# Pairing a minibinder with a strand edge on TonB

An exposed strand edge poses a chemical problem. Its backbone groups are already satisfied by water, so a binder has to replace those hydrogen bonds while fitting its side chains to the surrounding surface. On our target, the energy transducer TonB from Pseudomonas, that edge runs beside a helix bearing both hydrophobic and charged residues.

Here is the target: MFRFFLTVTFAFVFLGATAGCSSTADQEKKLIVGLTEHLTKFKIYPVASQLAGIEGTNKLRFTIDGDGNVVSYELVQSSGSADLDAATLELFRRAQPLPKPPAGLMKDGPITITAPLIYSLDGNI

And here is our starting minibinder, 68 residues long: QSREYYLFLFSSPEAEKKFIKLLDYVEPNPRELFEYLEEYGGGSAESLERALERLKKEKEEREEEENQ

Backbone model:
């Protein structure tokens, strides 16, 4: 007598089952993690700079299309060391092609990424 | 229109792992981490741990304000 069932209707079968399933934040995380893991494979601290104790941070800014092709790139901030700056540009050259960005992020055209590259001897190499 | 995204490349695998773990606690575009690291001039694992603690604290405070 004190048993009653709420009838679960099937009207909710259809919540975000299409292109909007992944949130923008989830796709942005996939982009950042994927690029970070990929680019890290190619980083090299120049041996002469490492031995000389030269540290610094430069910034690489690059634009990619939906296939992971680099449309443009530029070193927008120098580390103050030509050797570290060249190492960053060489790293980026070797790292191409880049992984494909999540398609949901490409709806408004190419995307731009700003990447500080930190050359630090603190902690280890 | 065009979106800007930020990522960090570190000289240390430990620092990279901490950066990736940090993305679980902040928005995928961690501008605040960039500003913190620029202010302190480092990319060491120690400076990342301090940034992580600070950003966790700031995120908790923002969530409290939004929920309260």
């Amino acid at each position: 007598m004190f048993r009653f069932f709420l009838t679960v209707t099937f009207a909710f079968v259809f919540l975000g089952a299409t292109a909007g399933c992944s949130s923008t934040a989830d796709q942005e995380k996939k982009l950042i993690v994927g690029l970070t893991e990929h680019l890290t494979k190619f980083k090299i601290y120049p041996v002469a700079s490492q031995l000389a104790g030269i540290e610094g941070t430069n910034k690489l800014r690059f634009t990619i299309d939906g296939d992971g092709n680099v449309v443009s790139y530029e070193l927008v901030q120098s580390s103050g060391s030509a050797d570290l700056d060249a190492a960053t540009l060489e790293l980026f050259r070797r790292a191409q092609p880049l992984p494909k960005p999540p398609a949901g992020l490409m709806k408004d055209g190419p995307i731009t990424i700003t990447a500080p590259l930190i050359y630090s001897l603190d902690g280890n190499i | 229109q065009s979106r800007e995204y930020y990522l960090f490349l570190f000289s240390s695998p430990e620092a990279e792992k901490k950066f990736i773990k940090l993305l679980d606690y902040v928005e995928p575009n961690p501008r605040e981490l960039f500003e913190y690291l620029e202010e302190y001039g480092g990319g060491s694992a120690e400076s990342l741990e301090r940034a992580l603690e600070r950003l966790k604290k700031e995120k908790e405070e923002r969530e409290e304000e939004e929920n309260q």

Every structure here is predicted, and every effect is computed from the modelled interface rather than measured.

At the outset, binder Y5, L7, L9 and S11 pair their backbones with the target strand between T112 and I118. The binder's first helix lays E16, F19, I20 and L23 against the target helix, and salt bridges dot the rim. Each step makes substitutions in the template, meaning the best design so far. Substituted residues always belong to the binder, and the partners they touch belong to TonB.

## S12→N/L23→A

We begin with loop residue S12, which grazes target N124, and helix residue L23, which rests on I32. The predicted affinity class for S12→N/L23→A is essentially unaltered, so we keep the template. The binder shifts, N12 hydrogen-bonds to the backbone of target S120 and D122, and A23 has no lasting contact. The polar gain may offset the lost packing.

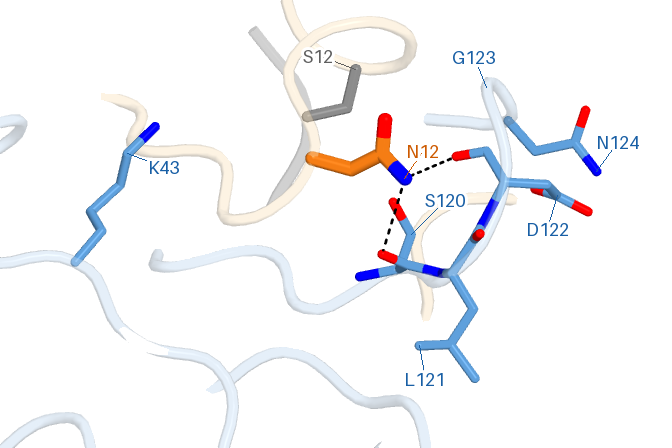
S12→N near target S120, D122 and N124, with the old side chain gray, the new one orange and target residues blue. Each close-up shows one of several predicted models, with close polar atoms joined by dashes; only those that persist from model to model count as bonds in the text.

## R3→S/I20→L

Binder R3, near the amino terminus, forms a salt bridge with E28, while I20 leans on V33 and E37. Against the template, R3→S/I20→L is predicted to leave a poorer binder, and we drop it. The variant cannot be placed reliably on TonB, so contacts cannot tell us which substitution is responsible.

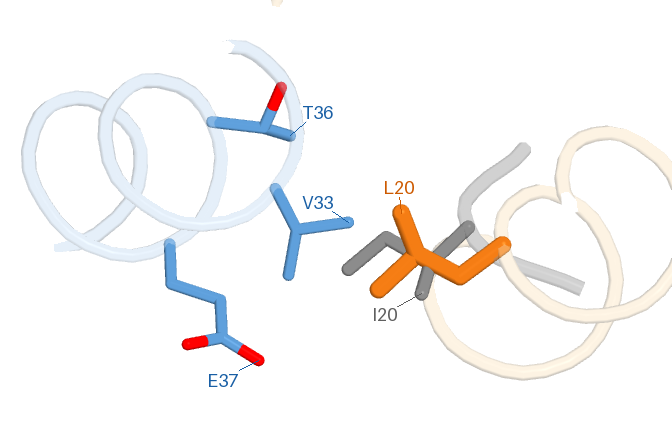
I20→L laid onto the earlier design's pose, beside target V33, T36 and E37.

## I20→F

Now I20 alone changes, offering an aromatic ring where a branched chain meets V33 and E37. The computed effect of I20→F on binding is detrimental, and the template stands. Again no dependable arrangement emerges. The ring may be awkward to accommodate in this particular design, but we have no contacts to confirm that.

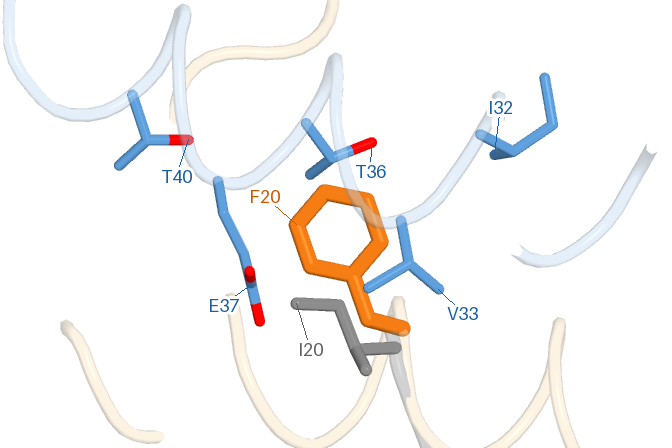
I20→F laid onto the earlier design's pose, near target V33, T36 and E37.

## F19→Y/P28→G

Binder F19 lies against I32 and T36, and loop residue P28 against A25, E28 and K29. If F19→Y/P28→G is made, binding is expected to be better, and this becomes our template. Y19 keeps T36, while G28 makes no persistent contact. Elsewhere, binder R3 reaches D108 and G109, and Y5 picks up L105. A more flexible loop may let the strand settle, though we cannot separate the two substitutions.

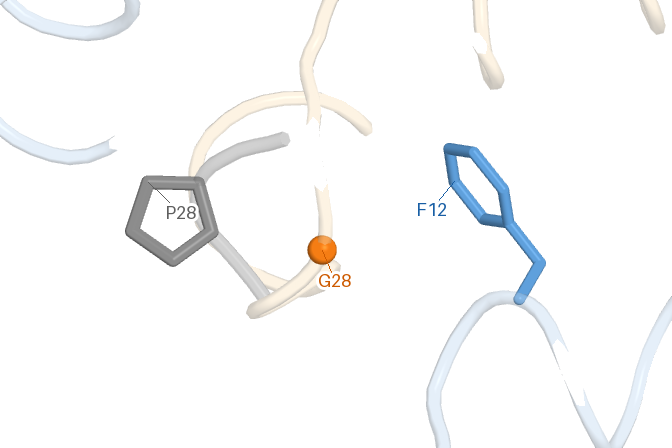
P28→G with the old binder laid onto the new pose, and target F12 drawn.

## G42→A

G42 sits in a binder loop with no regular partner on TonB, and alanine adds just a methyl group. The modelled affinity class for G42→A is improved, so we carry it forward. A42 only brushes target I118. That small contact may help, or alanine may steady the loop by restricting its backbone.

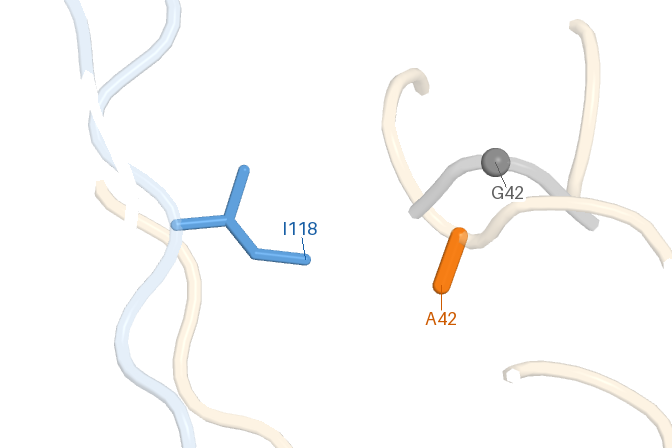
G42→A beside target I118.

## Y6→H/F8→L/P30→R

In this template, strand residue Y6 covers T114, nearby F8 spans P116 and I118, and P30 in the second helix meets E28, K29 and I32. Y6→H/F8→L/P30→R is predicted to leave a far poorer binder, and we discard it. The binder moves on the target: H6 retains T114, L8 holds only P116, and R30 disengages. Lost hydrophobic packing plausibly outweighs the new backbone bonds to target I125.

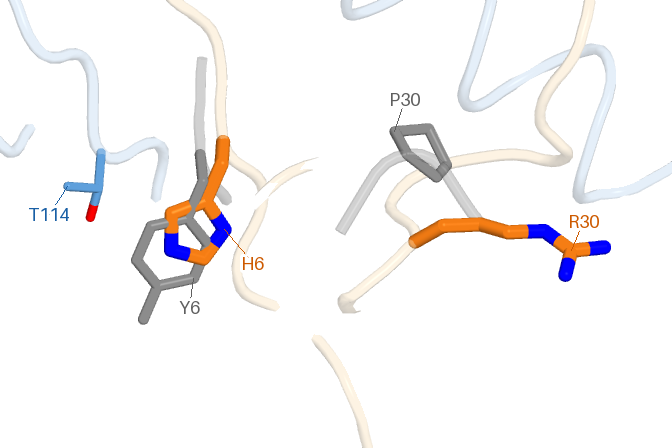
P30→R and Y6→H with target T114, the old binder laid onto the new pose.

## L7→M/F8→L/N29→W

Binder L7 nestles between the target's helix and strand, among I32, L35, I113 and A115. F8 covers P116 and I118, and loop residue N29 skims E28. The predicted effect of L7→M/F8→L/N29→W is strongly detrimental, so the template stays. M7 keeps its predecessor's partners and adds T36, W29 makes only glancing contacts, and L8 again misses I118. Both steps containing F8→L fare badly, which casts suspicion on it without isolating it.

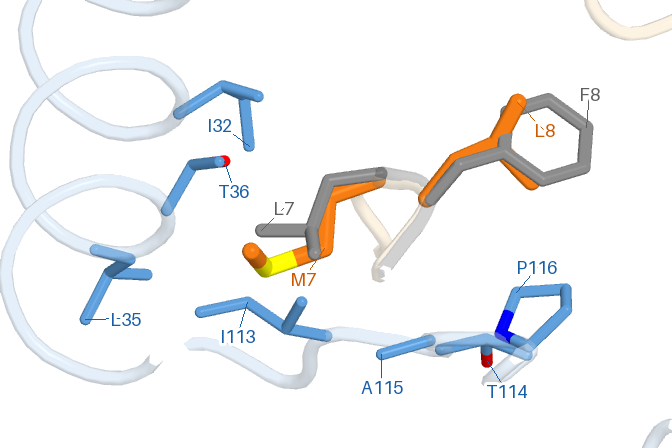
L7→M and F8→L among target I32, L35, I113, A115 and P116.

## P13→K/S44→N

P13, early in the binder's first helix, lightly touches K43, while loop residue S44 has no settled partner. With P13→K/S44→N, modelled binding is better, and we adopt both. K13 grazes T40, N44 grazes S120 and D122, and binder Y19 moves from T36 to I32. Such faint contacts and small rearrangements do not clearly explain the gain.

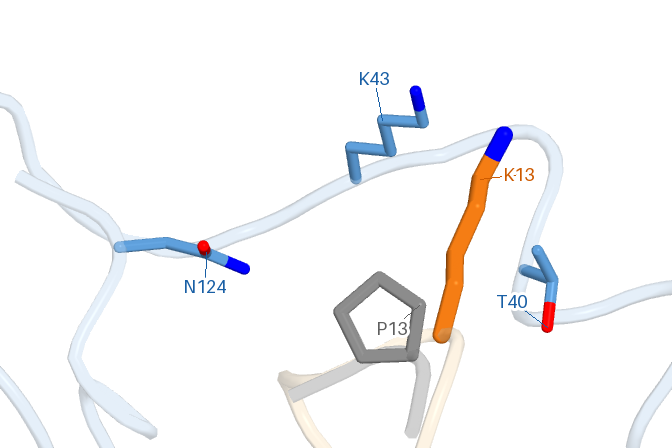
P13→K near target T40, K43 and N124.

## Q1→Y/Y6→T

The binder's terminal Q1 just reaches D108, and Y6 lies over T114. The predicted affinity class for Q1→Y/Y6→T is severely compromised, and neither is kept. Y1 finds no stable contact, and T6 merely skims I32, T114 and P116. Binder Y5, F8 and L9 also lose some packing. Threonine generally suits strands, but it may be too small to keep this one seated.

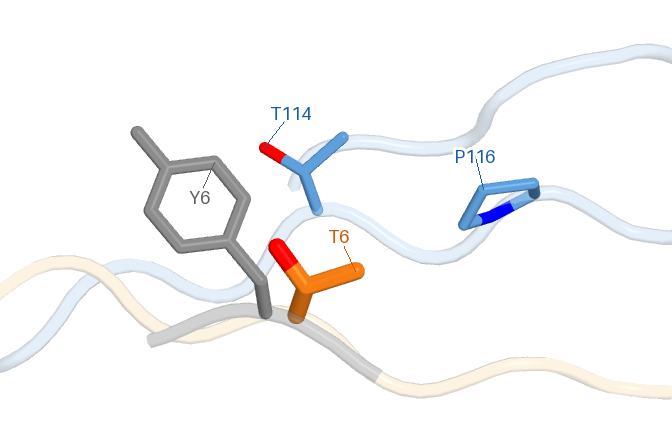
Y6→T beside target T114 and P116.

## E4→D/N44→E

Strand residue E4 now only brushes T112, and N44 sits at the fringe by S120 and D122. Against the template, E4→D/N44→E is predicted to give a poorer binder, so we leave it behind. D4 still brushes T112, and E44 grazes D122. Bringing a carboxylate near that target aspartate could be repulsive, although the shorter side chain at position 4 may also matter.

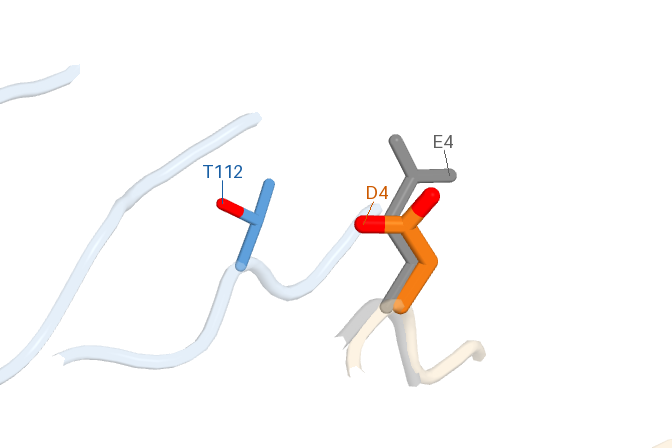
E4→D beside target T112.

## F10→P/E16→M/I20→F

Binder loop residue F10 rests on I118. E16 lies against T36 and T40, hydrogen-bonding to the latter, and I20 currently has no steady partner. The computed effect of F10→P/E16→M/I20→F is about neutral, leaving the template in place. M16 and F20 together cover V33, T36, E37 and T40. The P10 backbone bonds to K43, but binder S11 loses its backbone pairing with I118. Gains along the helix may balance losses along the strand.

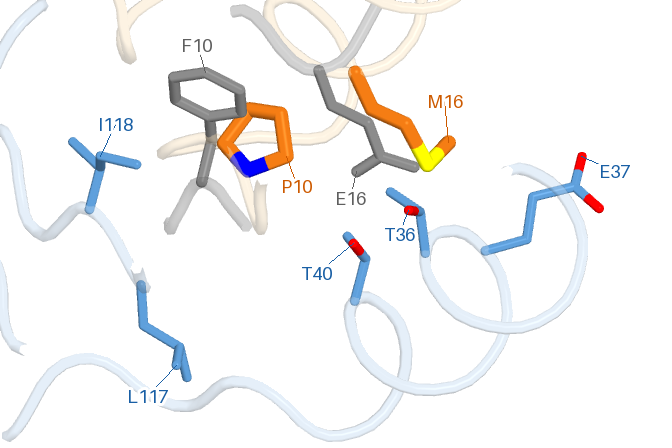
E16→M and F10→P with target T36, E37, T40, L117 and I118.

## F10→Y/E38→S/E65→D

Here F10, on I118, gains a hydroxyl. E38 in the binder's second helix barely reaches K59, and E65 in the third has no lasting contact. If F10→Y/E38→S/E65→D is made, binding is expected to be comparable, and we retain the template. Y10 keeps I118 and adds a backbone hydrogen bond to K43, while S38 and D65 stay unengaged. Keeping the ring probably preserves the local fit.

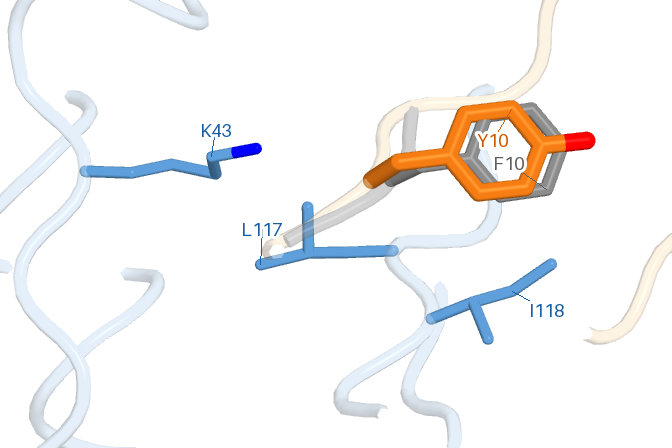
F10→Y near target K43, L117 and I118.

## S11→D/E58→S

Binder S11 tucks against Y45 and Y119, pairs its backbone with I118, and also hydrogen-bonds to the backbone of I118 and S120. E58, in the third helix, has no regular partner. The modelled affinity class for S11→D/E58→S is heavily compromised, and we reject the pair. D11 keeps Y45 and forms a salt bridge with K43, but those hydrogen bonds vanish, and S58 stays unengaged. A carboxylate cannot donate a hydrogen bond as serine's hydroxyl does, which likely contributes.

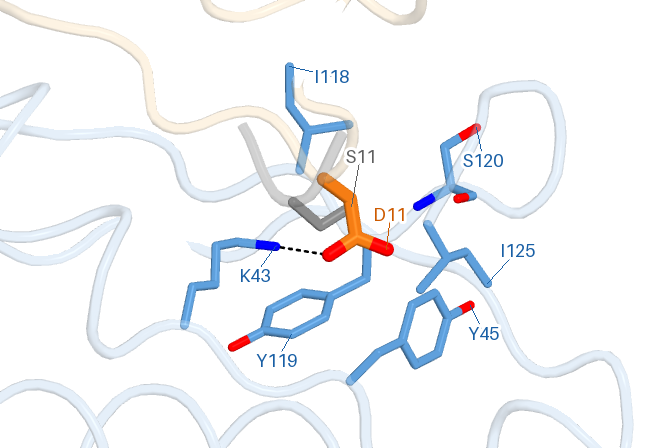
S11→D among target K43, Y45, I118, Y119 and S120.

## L9→D/E58→F

Just beyond the binder strand, L9 fits against L39, A115 and L117 while its backbone pairs with P116 and I118. E58 again has no partner. L9→D/E58→F is predicted to leave a much poorer binder than the template, which we keep. No trustworthy placement emerges. The likely difficulty is the cost of stripping water from a charge at a hydrophobic site, though F58 could contribute too.

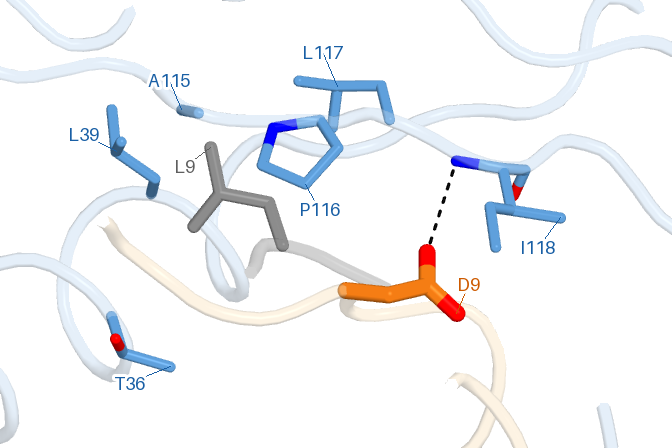
L9→D with target L39, A115, P116, L117 and I118.

## R3→S/E16→M/G43→K

Binder R3 now pairs its backbone with T112, E16 contacts T36 and T40, and loop residue G43 skims I118 and S120. The predicted effect of R3→S/E16→M/G43→K is favorable, and all three enter the template. S3 preserves the backbone bond, and K43 of the binder remains peripheral. M16 gives up the hydrogen bond to T40 but packs against T36, L39 and T40. A flexible nonpolar chain plausibly suits that patch, although no step tests it alone.

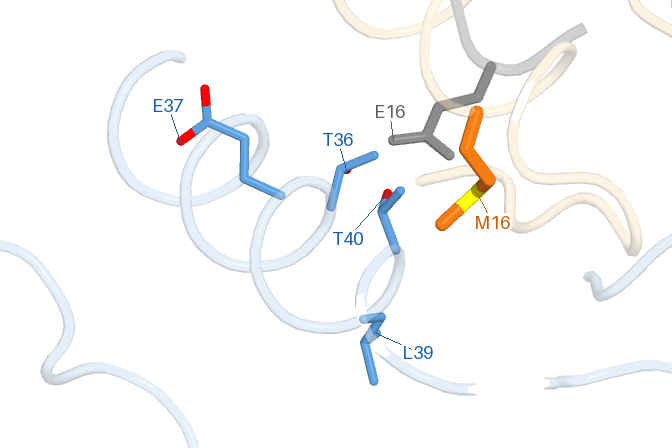
E16→M against target T36, E37, L39 and T40.

## F10→P

Next, proline alone replaces the F10 ring that rests on I118. If F10→P is made, binding is expected to be far poorer, so phenylalanine stays. The P10 backbone bonds to target K43, but the ring's packing is gone, binder S11 loses Y45 and its backbone pairing with I118, and L9 loses A115. Proline's constrained backbone probably distorts the end of the paired segment.

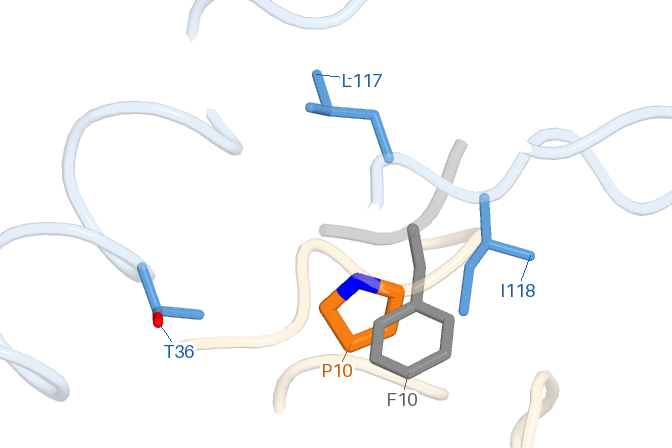
F10→P near target T36, L117 and I118.

## F10→P/I20→F

The same replacement of F10, on I118, now accompanies a change at I20, which touches T36 and E37. The computed affinity class for F10→P/I20→F is compromised, and the template holds. P10 again bonds to target K43 while S11 loses its pairing, but F20 extends to V33. The setback is smaller than with proline alone, suggesting partial compensation. Because I20→F hurts the starting design's prediction, its value seems to depend on context.

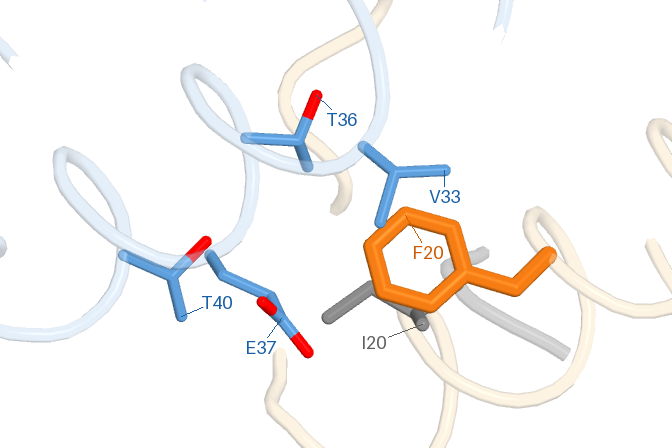
I20→F against target V33, T36, E37 and T40.

## F10→P/I20→F/E66→R

With F10 on I118 and I20 on T36 and E37, we repeat that pair and reverse the charge of E66, an unengaged residue in the third helix. Against the template, F10→P/I20→F/E66→R is predicted to leave a poorer binder, and it is set aside. P10 and F20 make the same contacts as in the previous step, and R66 finds no partner. The charge reversal apparently does little to repair the strand pairing.

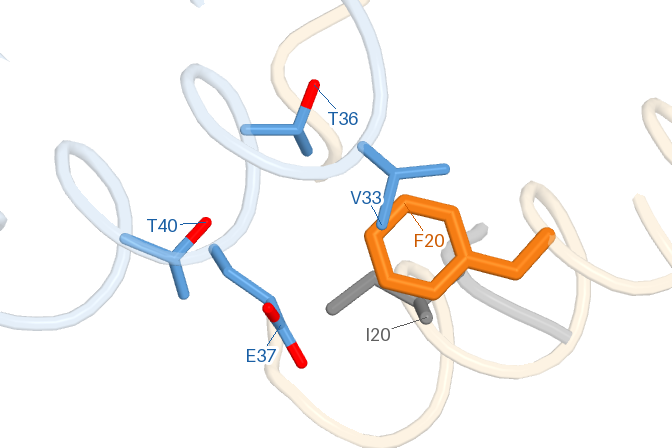
I20→F in this variant, with target V33, T36, E37 and T40.

## Y5→R/E39→R

Strand residue Y5 lies among E28, L31, L105 and I111, with its backbone paired to T112 and T114. E39, in the binder's second helix, has no persistent contact. The modelled effect of Y5→R/E39→R is roughly neutral, so the template is unchanged. R5 forms a salt bridge with E28, lies along I111 and I113, and keeps the T114 bond, while R39 stays free. Arginine's long stem and charged tip may together make up for the ring.

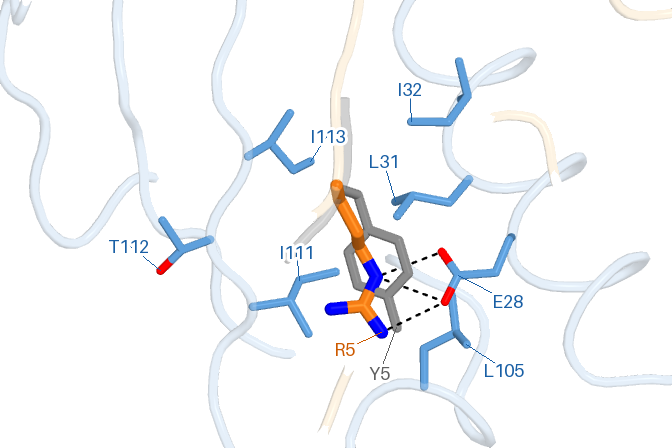
Y5→R among target E28, L31, L105, I111 and I113.

## What TonB asks of a binder

The best design overall comes from the R3→S/E16→M/G43→K step and carries R3→S/P13→K/E16→M/F19→Y/P28→G/G42→A/G43→K/S44→N. It is predicted to bind far better than the start, with a confidently modelled interface.

Here is its sequence: QSSEYYLFLFSSKEAMKKYIKLLDYVEGNPRELFEYLEEYGAKNAESLERALERLKKEKEEREEEENQ

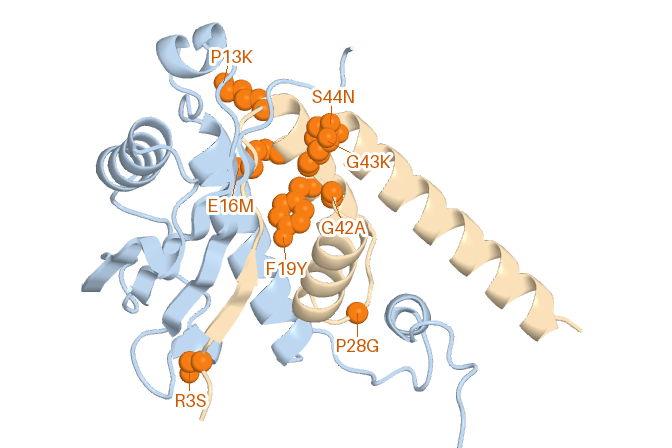
The whole final complex, with the target pale blue, the binder pale orange and side chains that differ from the start as orange spheres.

The predictions favor a binder whose backbone, from position 3 to 11, pairs along target T112 to I118. They favor leucines at binder positions 7 and 9, filling the hydrophobic seam between the target's helix and strand, and aromatic rings at 6, 8 and 10, covering T114, P116 and I118. Position 11 appears to need a small hydrogen-bond donor such as serine, while position 5 accepts tyrosine or arginine.

Against the target helix, the favored design presents nonpolar M16, I20 and L23. In the binder's loops, alanine is preferred to glycine at 42, the only gain over a template that comes from a lone substitution. Most other preferences are inferred from grouped changes.

The predictions argue against proline at binder position 10, aspartate at 9 or 11, smaller side chains at 6 and 8, and perhaps an acid at 44. In these models, a new salt bridge or hydrogen bond at the rim seldom repays the loss of strand pairing and the packing around it.